# Tuning a minibinder against a Megasphaera sigma-54 interaction domain

A phenylalanine on the target's N-terminal helix stands out at this site, surrounded by hydrophobic side chains from the binder's β-sheet. The target is a sigma-54 interaction domain-containing protein from Megasphaera, and the design is a 90-residue minibinder. All structures and binding outcomes here are computed rather than measured.

Target: MQPGWGGLVRAFFKALWSLRQSRMAPGRTISPRSGMMAYYHLDDIIGTSPMMQQVKRLARIYAATESTILITGESGTGKEMMAQAIHNLSSRCHGPFIAINCGAVSESLLESELFGYTGGSFTGARRDGREGLFEAANGGTLFLDEIGDMPYNLQNHLLRVLQERSVRRLGAHNVIPIDVRIIAATNKDLEQAVQEHHFRLDLYYRLAVLLIYMPLLRQRREDVAVLVRTLLQRFNEQYGQPHDLGQDVLDYFQTLPWPGNVRQLANTIERLSLVVREEKITLPDLAWVLPNPPVVPDKNVRDRNLKAMTYDYIEKLYQDGKSVSDIAKELGISRSTIYRMRQKYQNKKDM

Starting binder: MKYPIREIYFIPTTVTIDGKEIPVIMVIYQDIDTETGDILAEGYFYDEDDKLIKYMEAEDDEDGITVTFTDDDGNVVTFSMDEDPDETLN

The two are predicted to dock like this:
């Protein structure tokens, strides 16, 4: 007979244990969804590209103000790290930094977290109630991540709190004054969301005071190499197994679109560091970790990549003035094989 | 303030209740003592309809993790652990 609470207790223990281990490891493996302290500084945001340097310059300028900042960009571009960096550069750097992801939870949970509730407002709630995140962020910064996912009904409540600079807990009559700097982030086009009646126009203008756009990884391709080196070094230290990444892998990574941006890159490098037994990570190793490789007639994508590298070598020998007969002799294959390989490679080369 | 650091984690998970796997969202608050590293934690479990189904408290210190909650009969129950709960393979 298993008590109804047994699975919940086990889940709680497992989560607490995992969080404990994450705090003890070099670099965090589990990041808080919300917290009272900003851990990242602007120098922790990796990138030397012109676009990233401009973003960092704007962050320094805007951090010196009290104005609301709206950070836009795709998922995985580093919006929370930027928000923490801005807080740490601001006059509020010694105050709390509270973050919440507006899209991670339901409307009712988001409402109770943001605004708090009085004692006895919910079955199983604390008897003395709970202060909301606006109260917890007083004197500091509240980061509203994924603001474009905030339910429409809550947008009106948020707007009133921002306008009145006060909050009322759910179930309460009294109003609590707050002094909170707002940083918001979204991966959505809020102007379009307003046109589609999914986002309030008045709230949009209250948030879109100072704007920062986080570049896509494919817009900052020169940063890929330094990102890879930094991330691989962190995973080498974390897992205790030294890996090095071949130039062919780096060159390939710079051609990819990276729809998950830096987060996708980091996840890819972590998977490689765990599954590759050899010190050197090479192009064939990518077949182990890349999801949904391109559909091709060839059953062996890894073998096809090796063939492409062989074709590149054959073409180099040809450009160096070697005859097909000389190349065949050097590689130990027939002339007809060389003609077929060059024809297939050139016909199937997709650039 | 005694616990100047507060971290909040939203952890979607699945628990087994009465032989059924039930999706829940576990919201964990951790208040961290910067001098000792001791942690006071609270856990809130919400079902798919955002109903609070359970509340638990915890302490995380040098002696391990201690969880306290009220069972279905109103009794206060305490569990402690100083090793990985998944060390036994099940």

Each mutant is compared with the parent sequence, the best design so far, and its substitutions carry forward only where stated. Residues belong to the binder unless marked as the target's.

## 1. Positions 17, 39 and 84

This mutant has leucine in place of Ile17, valine in place of Ile39 and proline in place of Asp84. The originals respectively graze target Gly4 and rest on target Arg23 and Trp17.

The substitutions are predicted to spare affinity, and the parent sequence stays. Leu17 reaches target Leu8, while the shorter Val39 nearly leaves target Arg23, so small gains and losses may cancel.

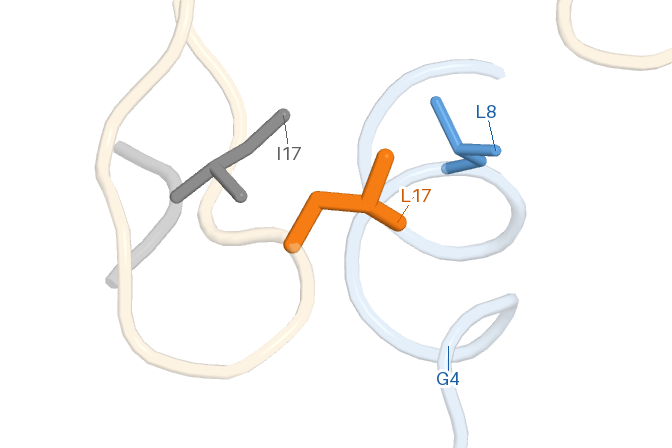
Leucine in place of Ile17 near target Gly4 and Leu8, with the old side chain gray, the new orange and target residues blue. Dashes in these pictures mark polar contacts in a single prediction; the text counts only contacts that most of the models share.

## 2. Positions 5, 7, 52 and 65

Serine goes in place of Ile5, arginine of Glu7, glutamine of Leu52 and glutamate of Ile65. Ile5 touches target Met37, Glu7 hydrogen-bonds to target Tyr39, and Ile65 nestles among target Phe13, Leu16 and Trp17.

Owing to these changes, the modelled complex weakens. No reliable pose emerges, but burying a charge at position 65 is a plausible cause.

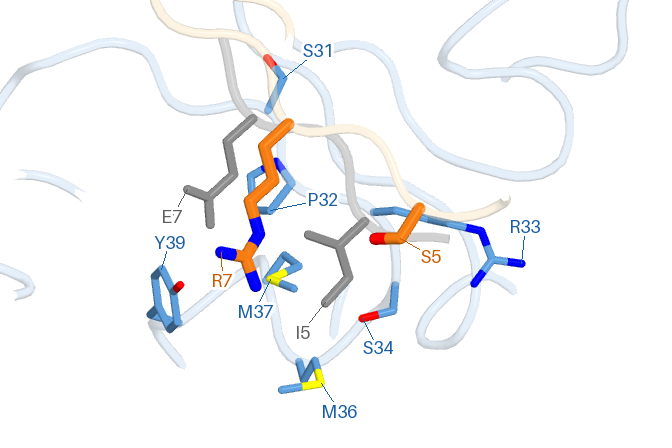
Arginine in place of Glu7 and serine in place of Ile5, with target Met37 and Tyr39.

## 3. Positions 7, 51 and 81

Here we have lysine in place of Glu7, glutamate in place of Lys51 and leucine in place of Met81. Glu7, on the first strand, bonds to target Tyr39, Lys51 has no steady partner, and Met81 touches target Phe13.

With these in place, the binder is predicted to far outperform the parent sequence, and replaces it. Lys7 forms a salt bridge with target Glu80, Leu81 keeps the old packing, and Arg6 and Ile8 gain backbone hydrogen bonds to target Ala99. Reversing the charge near target Glu80 probably helps the strands pair, though the lysine is not tested alone.

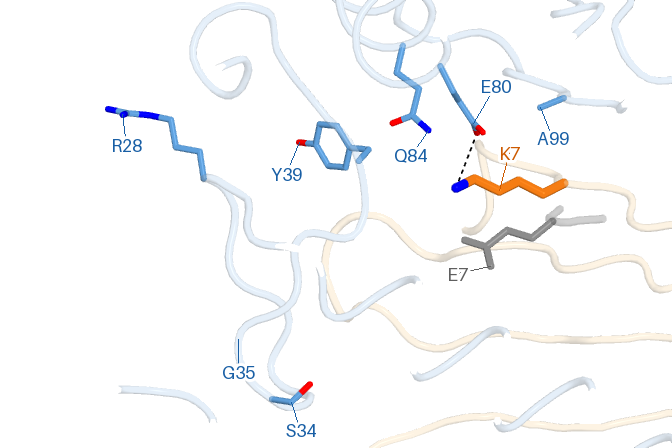
Lysine in place of Glu7, with target Tyr39, Glu80 and Ala99.

## 4. Positions 9, 25, 26 and 44

Phenylalanine goes in place of Tyr9, alanine of Ile25, leucine of Met26 and aspartate of Tyr44. These sheet residues touch, in order, target Leu19, Leu109, the Ala11/Phe12/Ala15 patch and Arg130.

Once these swaps are made, the predicted interaction is undermined. Ala25 hardly reaches its partner, Leu26 loses both target alanines, and Asp44 pairs with target Arg126 but approaches target Glu113. Thinner packing and repulsion may both contribute.

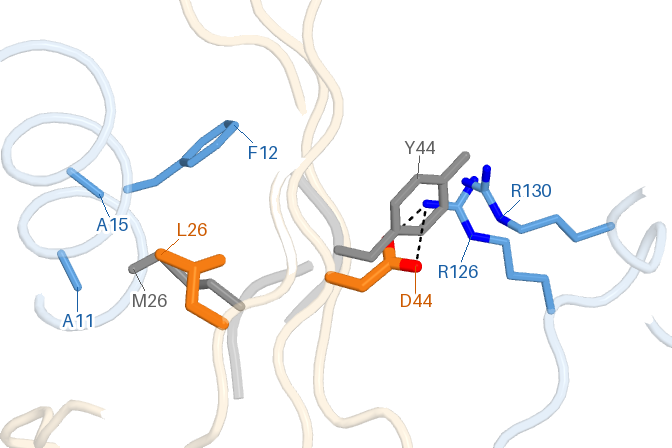
Leucine in place of Met26 and aspartate in place of Tyr44, with target Phe12, Arg126 and Arg130.

## 5. Positions 34, 35, 62 and 65

Asparagine goes in place of Thr34, tyrosine of Glu35, isoleucine of Glu62 and phenylalanine of Ile65. Thr34 touches target Tyr39, the loop glutamates only skim the target, and Ile65 contacts target Phe13, Leu16 and Trp17.

Once these are introduced, the computed interaction weakens sharply, with no dependable pose. A rigid ring may not fit where Ile65 sits.

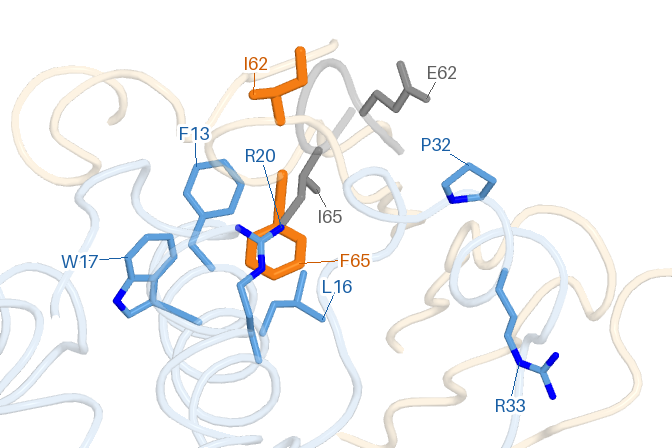
Phenylalanine in place of Ile65 and isoleucine in place of Glu62, with target Phe13, Trp17 and Arg20.

## 6. Positions 7, 82 and 86

This mutant puts phenylalanine in place of Lys7, asparagine in place of Asp82 and alanine in place of Asp86. Lys7 pairs with target Glu80, Asp82 brushes target Trp17, and Asp86 pairs with target Lys14.

The substitutions severely compromise predicted affinity. Phe7 lies against target Glu80, Phe97 and Ala99, which apparently cannot make up for the lost salt bridges.

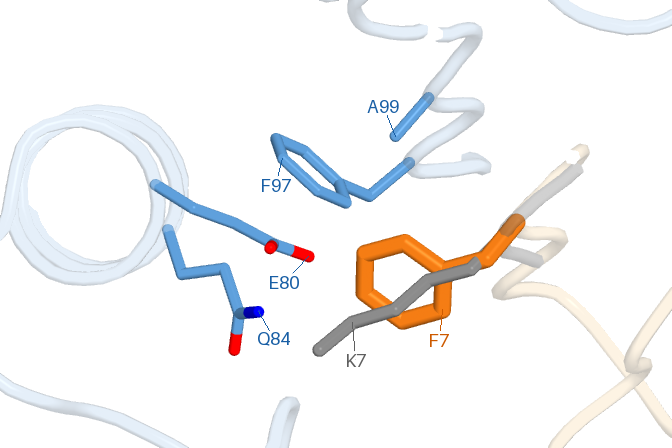
Phenylalanine in place of Lys7, with target Glu80, Phe97 and Ala99.

## 7. Positions 6, 8, 11 and 83

Glutamate goes in place of Arg6, methionine of Ile8, proline of Ile11 and glutamine of Glu83. Arg6 and Ile8 pair with the target strand around Ala99, while the others make only glancing contact.

Owing to this set, the complex is expected to weaken greatly, and its pose is uncertain. Proline lacks a backbone NH and could disrupt the first strand, as could the other changes there.

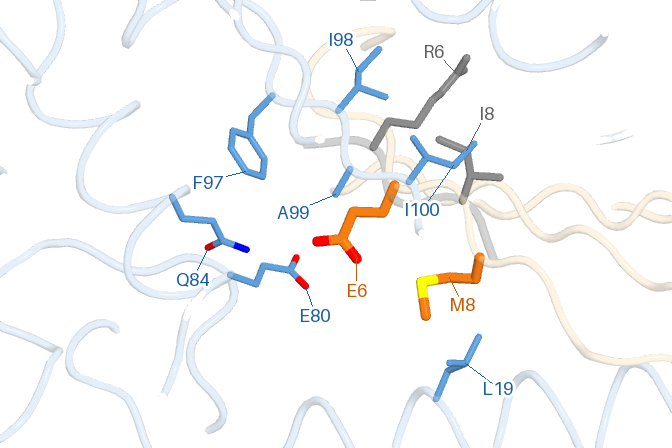
Methionine in place of Ile8 and glutamate in place of Arg6, laid onto the parent's pose beside target Phe97 to Ile100.

## 8. Positions 18, 60 and 71

Next is tyrosine in place of Asp18, proline in place of Asp60 and glutamate in place of Asp71. Asp60 bridges target Arg20 and Arg23, and the others skim target Gly4 and Trp5.

With these in place, the binder is predicted to underperform the parent sequence. The pose shifts and Glu71 bonds to target Gln2, but Pro60 abandons the arginines, probably the greater cost.

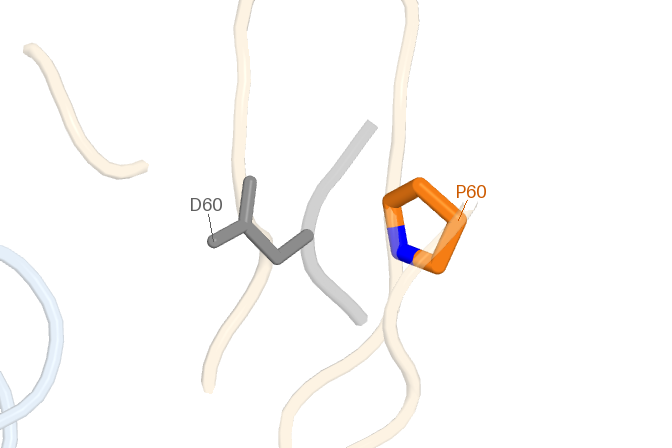
Proline in place of Asp60, with the old binder laid onto the new pose.

## 9. Positions 37, 44, 46 and 67

Asparagine goes in place of Gly37, lysine of Tyr44, arginine of Tyr46 and alanine of Val67. Gly37 grazes target Arg33, the tyrosines cover target Arg130 and Leu109, and Val67 meets target Phe12 and Phe13.

Once these swaps are made, the modelled interaction is badly undermined. Asn37 gains hydrogen bonds to the target backbone, but Lys44 and Arg46 sit near target Arg130, suggesting repulsion.

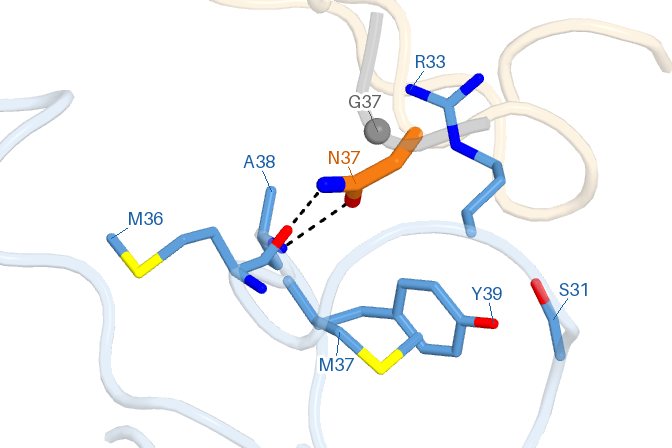
Asparagine in place of Gly37, with target Arg33, Met36 and Ala38.

## 10. Positions 6, 7 and 84

This mutant has isoleucine in place of Arg6, arginine in place of Lys7 and asparagine in place of Asp84. Their old partners are, respectively, the target's Phe97 to Ala99 strand, Glu80 and Trp17.

Once these are introduced, the predicted interaction weakens greatly. Position 7 stays positive, so that alone seems insufficient, but without a trustworthy pose the cause remains open.

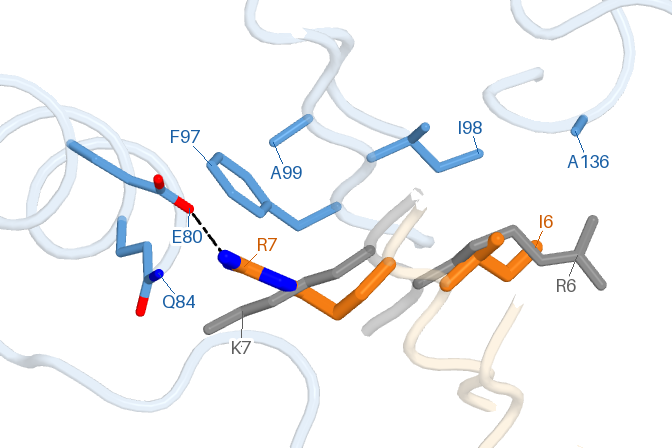
Isoleucine in place of Arg6 and arginine in place of Lys7, with target Glu80 and Ile98.

## 11. Positions 7, 9 and 38

Leucine goes in place of Lys7, arginine of Tyr9 and tyrosine of Asp38. The originals engage target Glu80, Leu19 and Arg33, respectively.

The substitutions heavily compromise computed affinity. Leu7 touches target Phe97, and the salt bridges from positions 7 and 38 vanish. Arg9 picks up target Glu80, apparently without compensating.

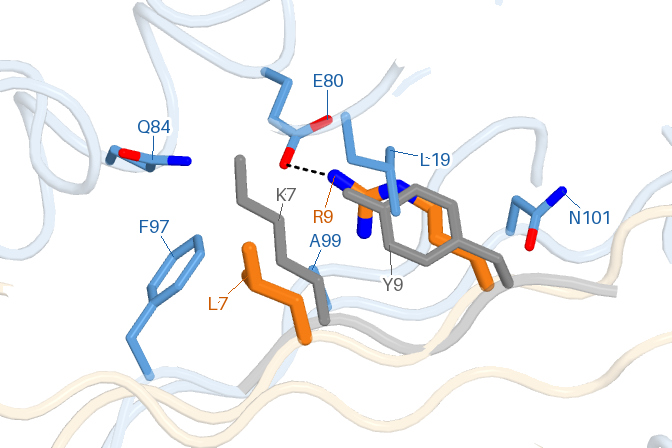
Leucine in place of Lys7 and arginine in place of Tyr9, with target Leu19, Glu80 and Phe97.

## 12. Positions 27, 32 and 84

Tyrosines go in place of Val27 and Ile32, and glutamate in place of Asp84. Val27 lightly touches target Leu109 and Glu113, Ile32 grazes target Ala38, and Asp84 rests on target Trp17.

Owing to these changes, the modelled complex weakens markedly and has no reliable pose. The second strand may lack room for the rings.

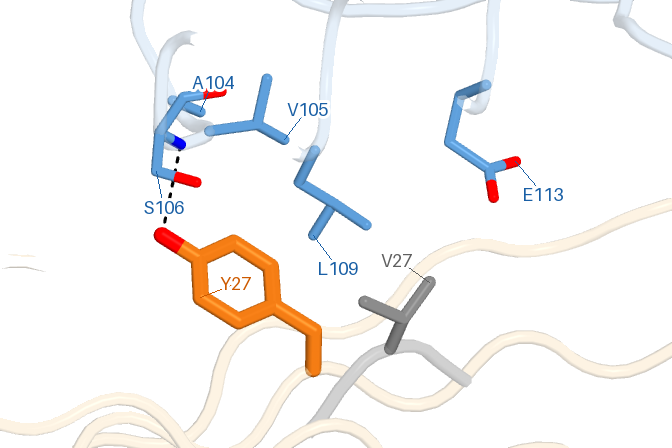
Tyrosine in place of Val27, with target Leu109 and Glu113.

## 13. Positions 7, 25 and 39

Here glutamine stands in place of Lys7, and valines in place of Ile25 and Ile39. The originals contact target Glu80, Leu109 and Arg23, respectively.

With these in place, the binder is predicted to fall far short of the parent sequence. Both valines keep their partners, but neutral Gln7 loses the salt bridge, and Ile8 and Phe10 lose some packing. The missing lysine is the likeliest cause.

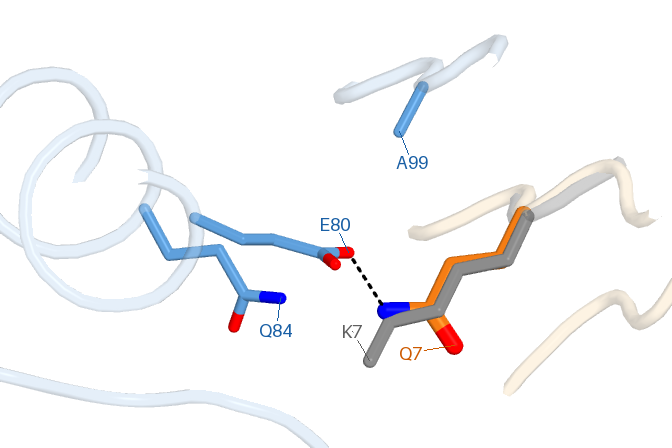
Glutamine in place of Lys7, with target Glu80, Gln84 and Ala99.

## 14. Positions 12, 17, 50 and 84

Glutamine goes in place of Pro12, leucine of Ile17, glutamate of Asp50 and proline of Asp84. Pro12 has no steady partner, Ile17 grazes target Gly4, Asp50 bonds to target Ser106 and Ser108, and Asp84 touches target Trp17.

Once these swaps are made, the predicted interaction is strengthened, and this becomes the parent sequence. Gln12 reaches target Val105, Leu17 covers target Gly4 and Leu8, and Glu50 keeps the serine bonds. Leu17 and Pro84 also appear in the neutral first mutant, hinting that Gln12 or Glu50 matters, although the backgrounds differ.

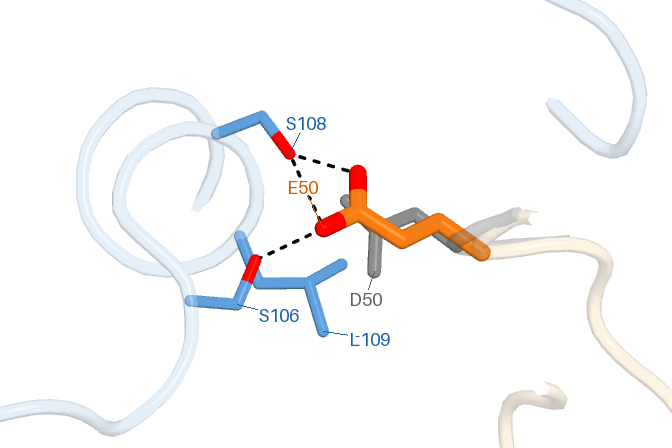
Glutamate in place of Asp50, with target Ser106, Ser108 and Leu109.

## 15. Positions 27, 46 and 82

Lysine goes in place of Val27, valine of Tyr46 and isoleucine of Asp82. Val27 now rests on target Glu113 and Tyr46 on target Leu109, while Asp82 skims target Trp17.

Once these are introduced, the computed interaction weakens sharply. Lys27 gains a salt bridge to target Glu113, but Val46 loses contact, Phe10 changes partners and Gln12 leaves target Val105. Disturbed packing seems to outweigh the charge pair.

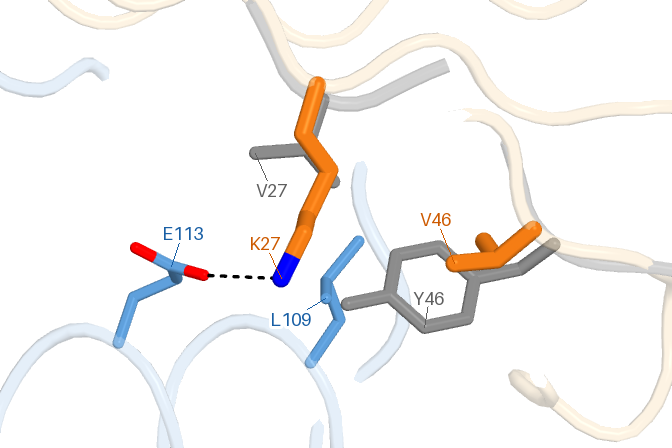
Lysine in place of Val27 and valine in place of Tyr46, with target Leu109 and Glu113.

## 16. Positions 57, 67, 69 and 81

Glutamine goes in place of Glu57, leucine of Val67, histidine of Phe69 and tyrosine of Leu81. Glu57 only brushes the target helix, while the others line its Trp5, Val9, Phe12 and Phe13.

The substitutions spare predicted affinity and are not kept. Leu67 gains target Val9 as His69 loses it, perhaps an even trade.

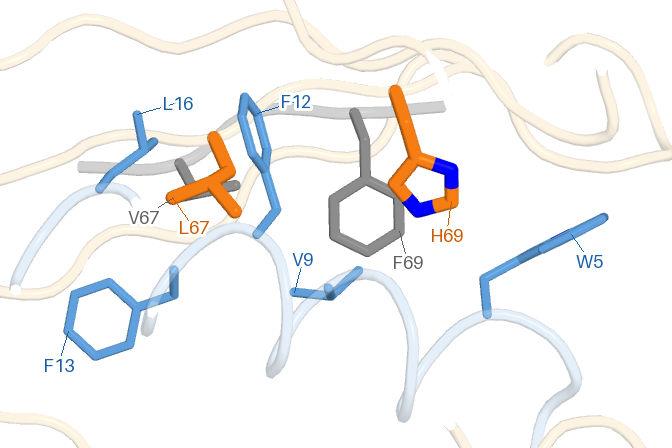
Leucine in place of Val67 and histidine in place of Phe69, with target Trp5, Val9 and Phe12.

## What this target wants

The best design combines mutants 3 and 14, and is predicted to bind far better than the start: MKYPIRKIYFIQTTVTLDGKEIPVIMVIYQDIDTETGDILAEGYFYDEDEELIKYMEAEDDEDGITVTFTDDDGNVVTFSLDEPPDETLN

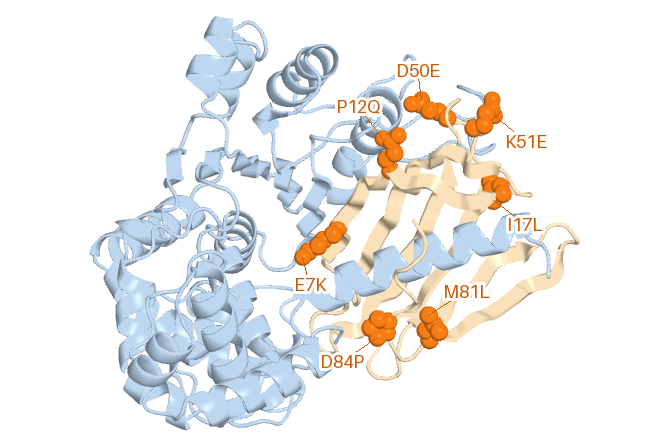
The final complex, with the target pale blue, the binder pale orange and side chains that differ from the start as orange spheres.

The predictions favor a first strand that pairs with target Phe97 and Ala99 through Arg6 and Ile8, with Lys7 facing target Glu80. Every mutant that replaces this lysine fares far worse, though always alongside other changes.

They also favor hydrophobic cover for the target helix from Met26, Ile65 and Val67, and for target Leu109 from Phe10, Ile25 and Tyr46. Acidic side chains suit position 60, beside target Arg20 and Arg23, and position 50, beside the target serines.

Since the substitutions come in groups, the cautions are tentative: avoid charge or rings at positions 27 and 65, proline at 11 or 60, smaller side chains over target Leu109, and added positive charge near target Arg130.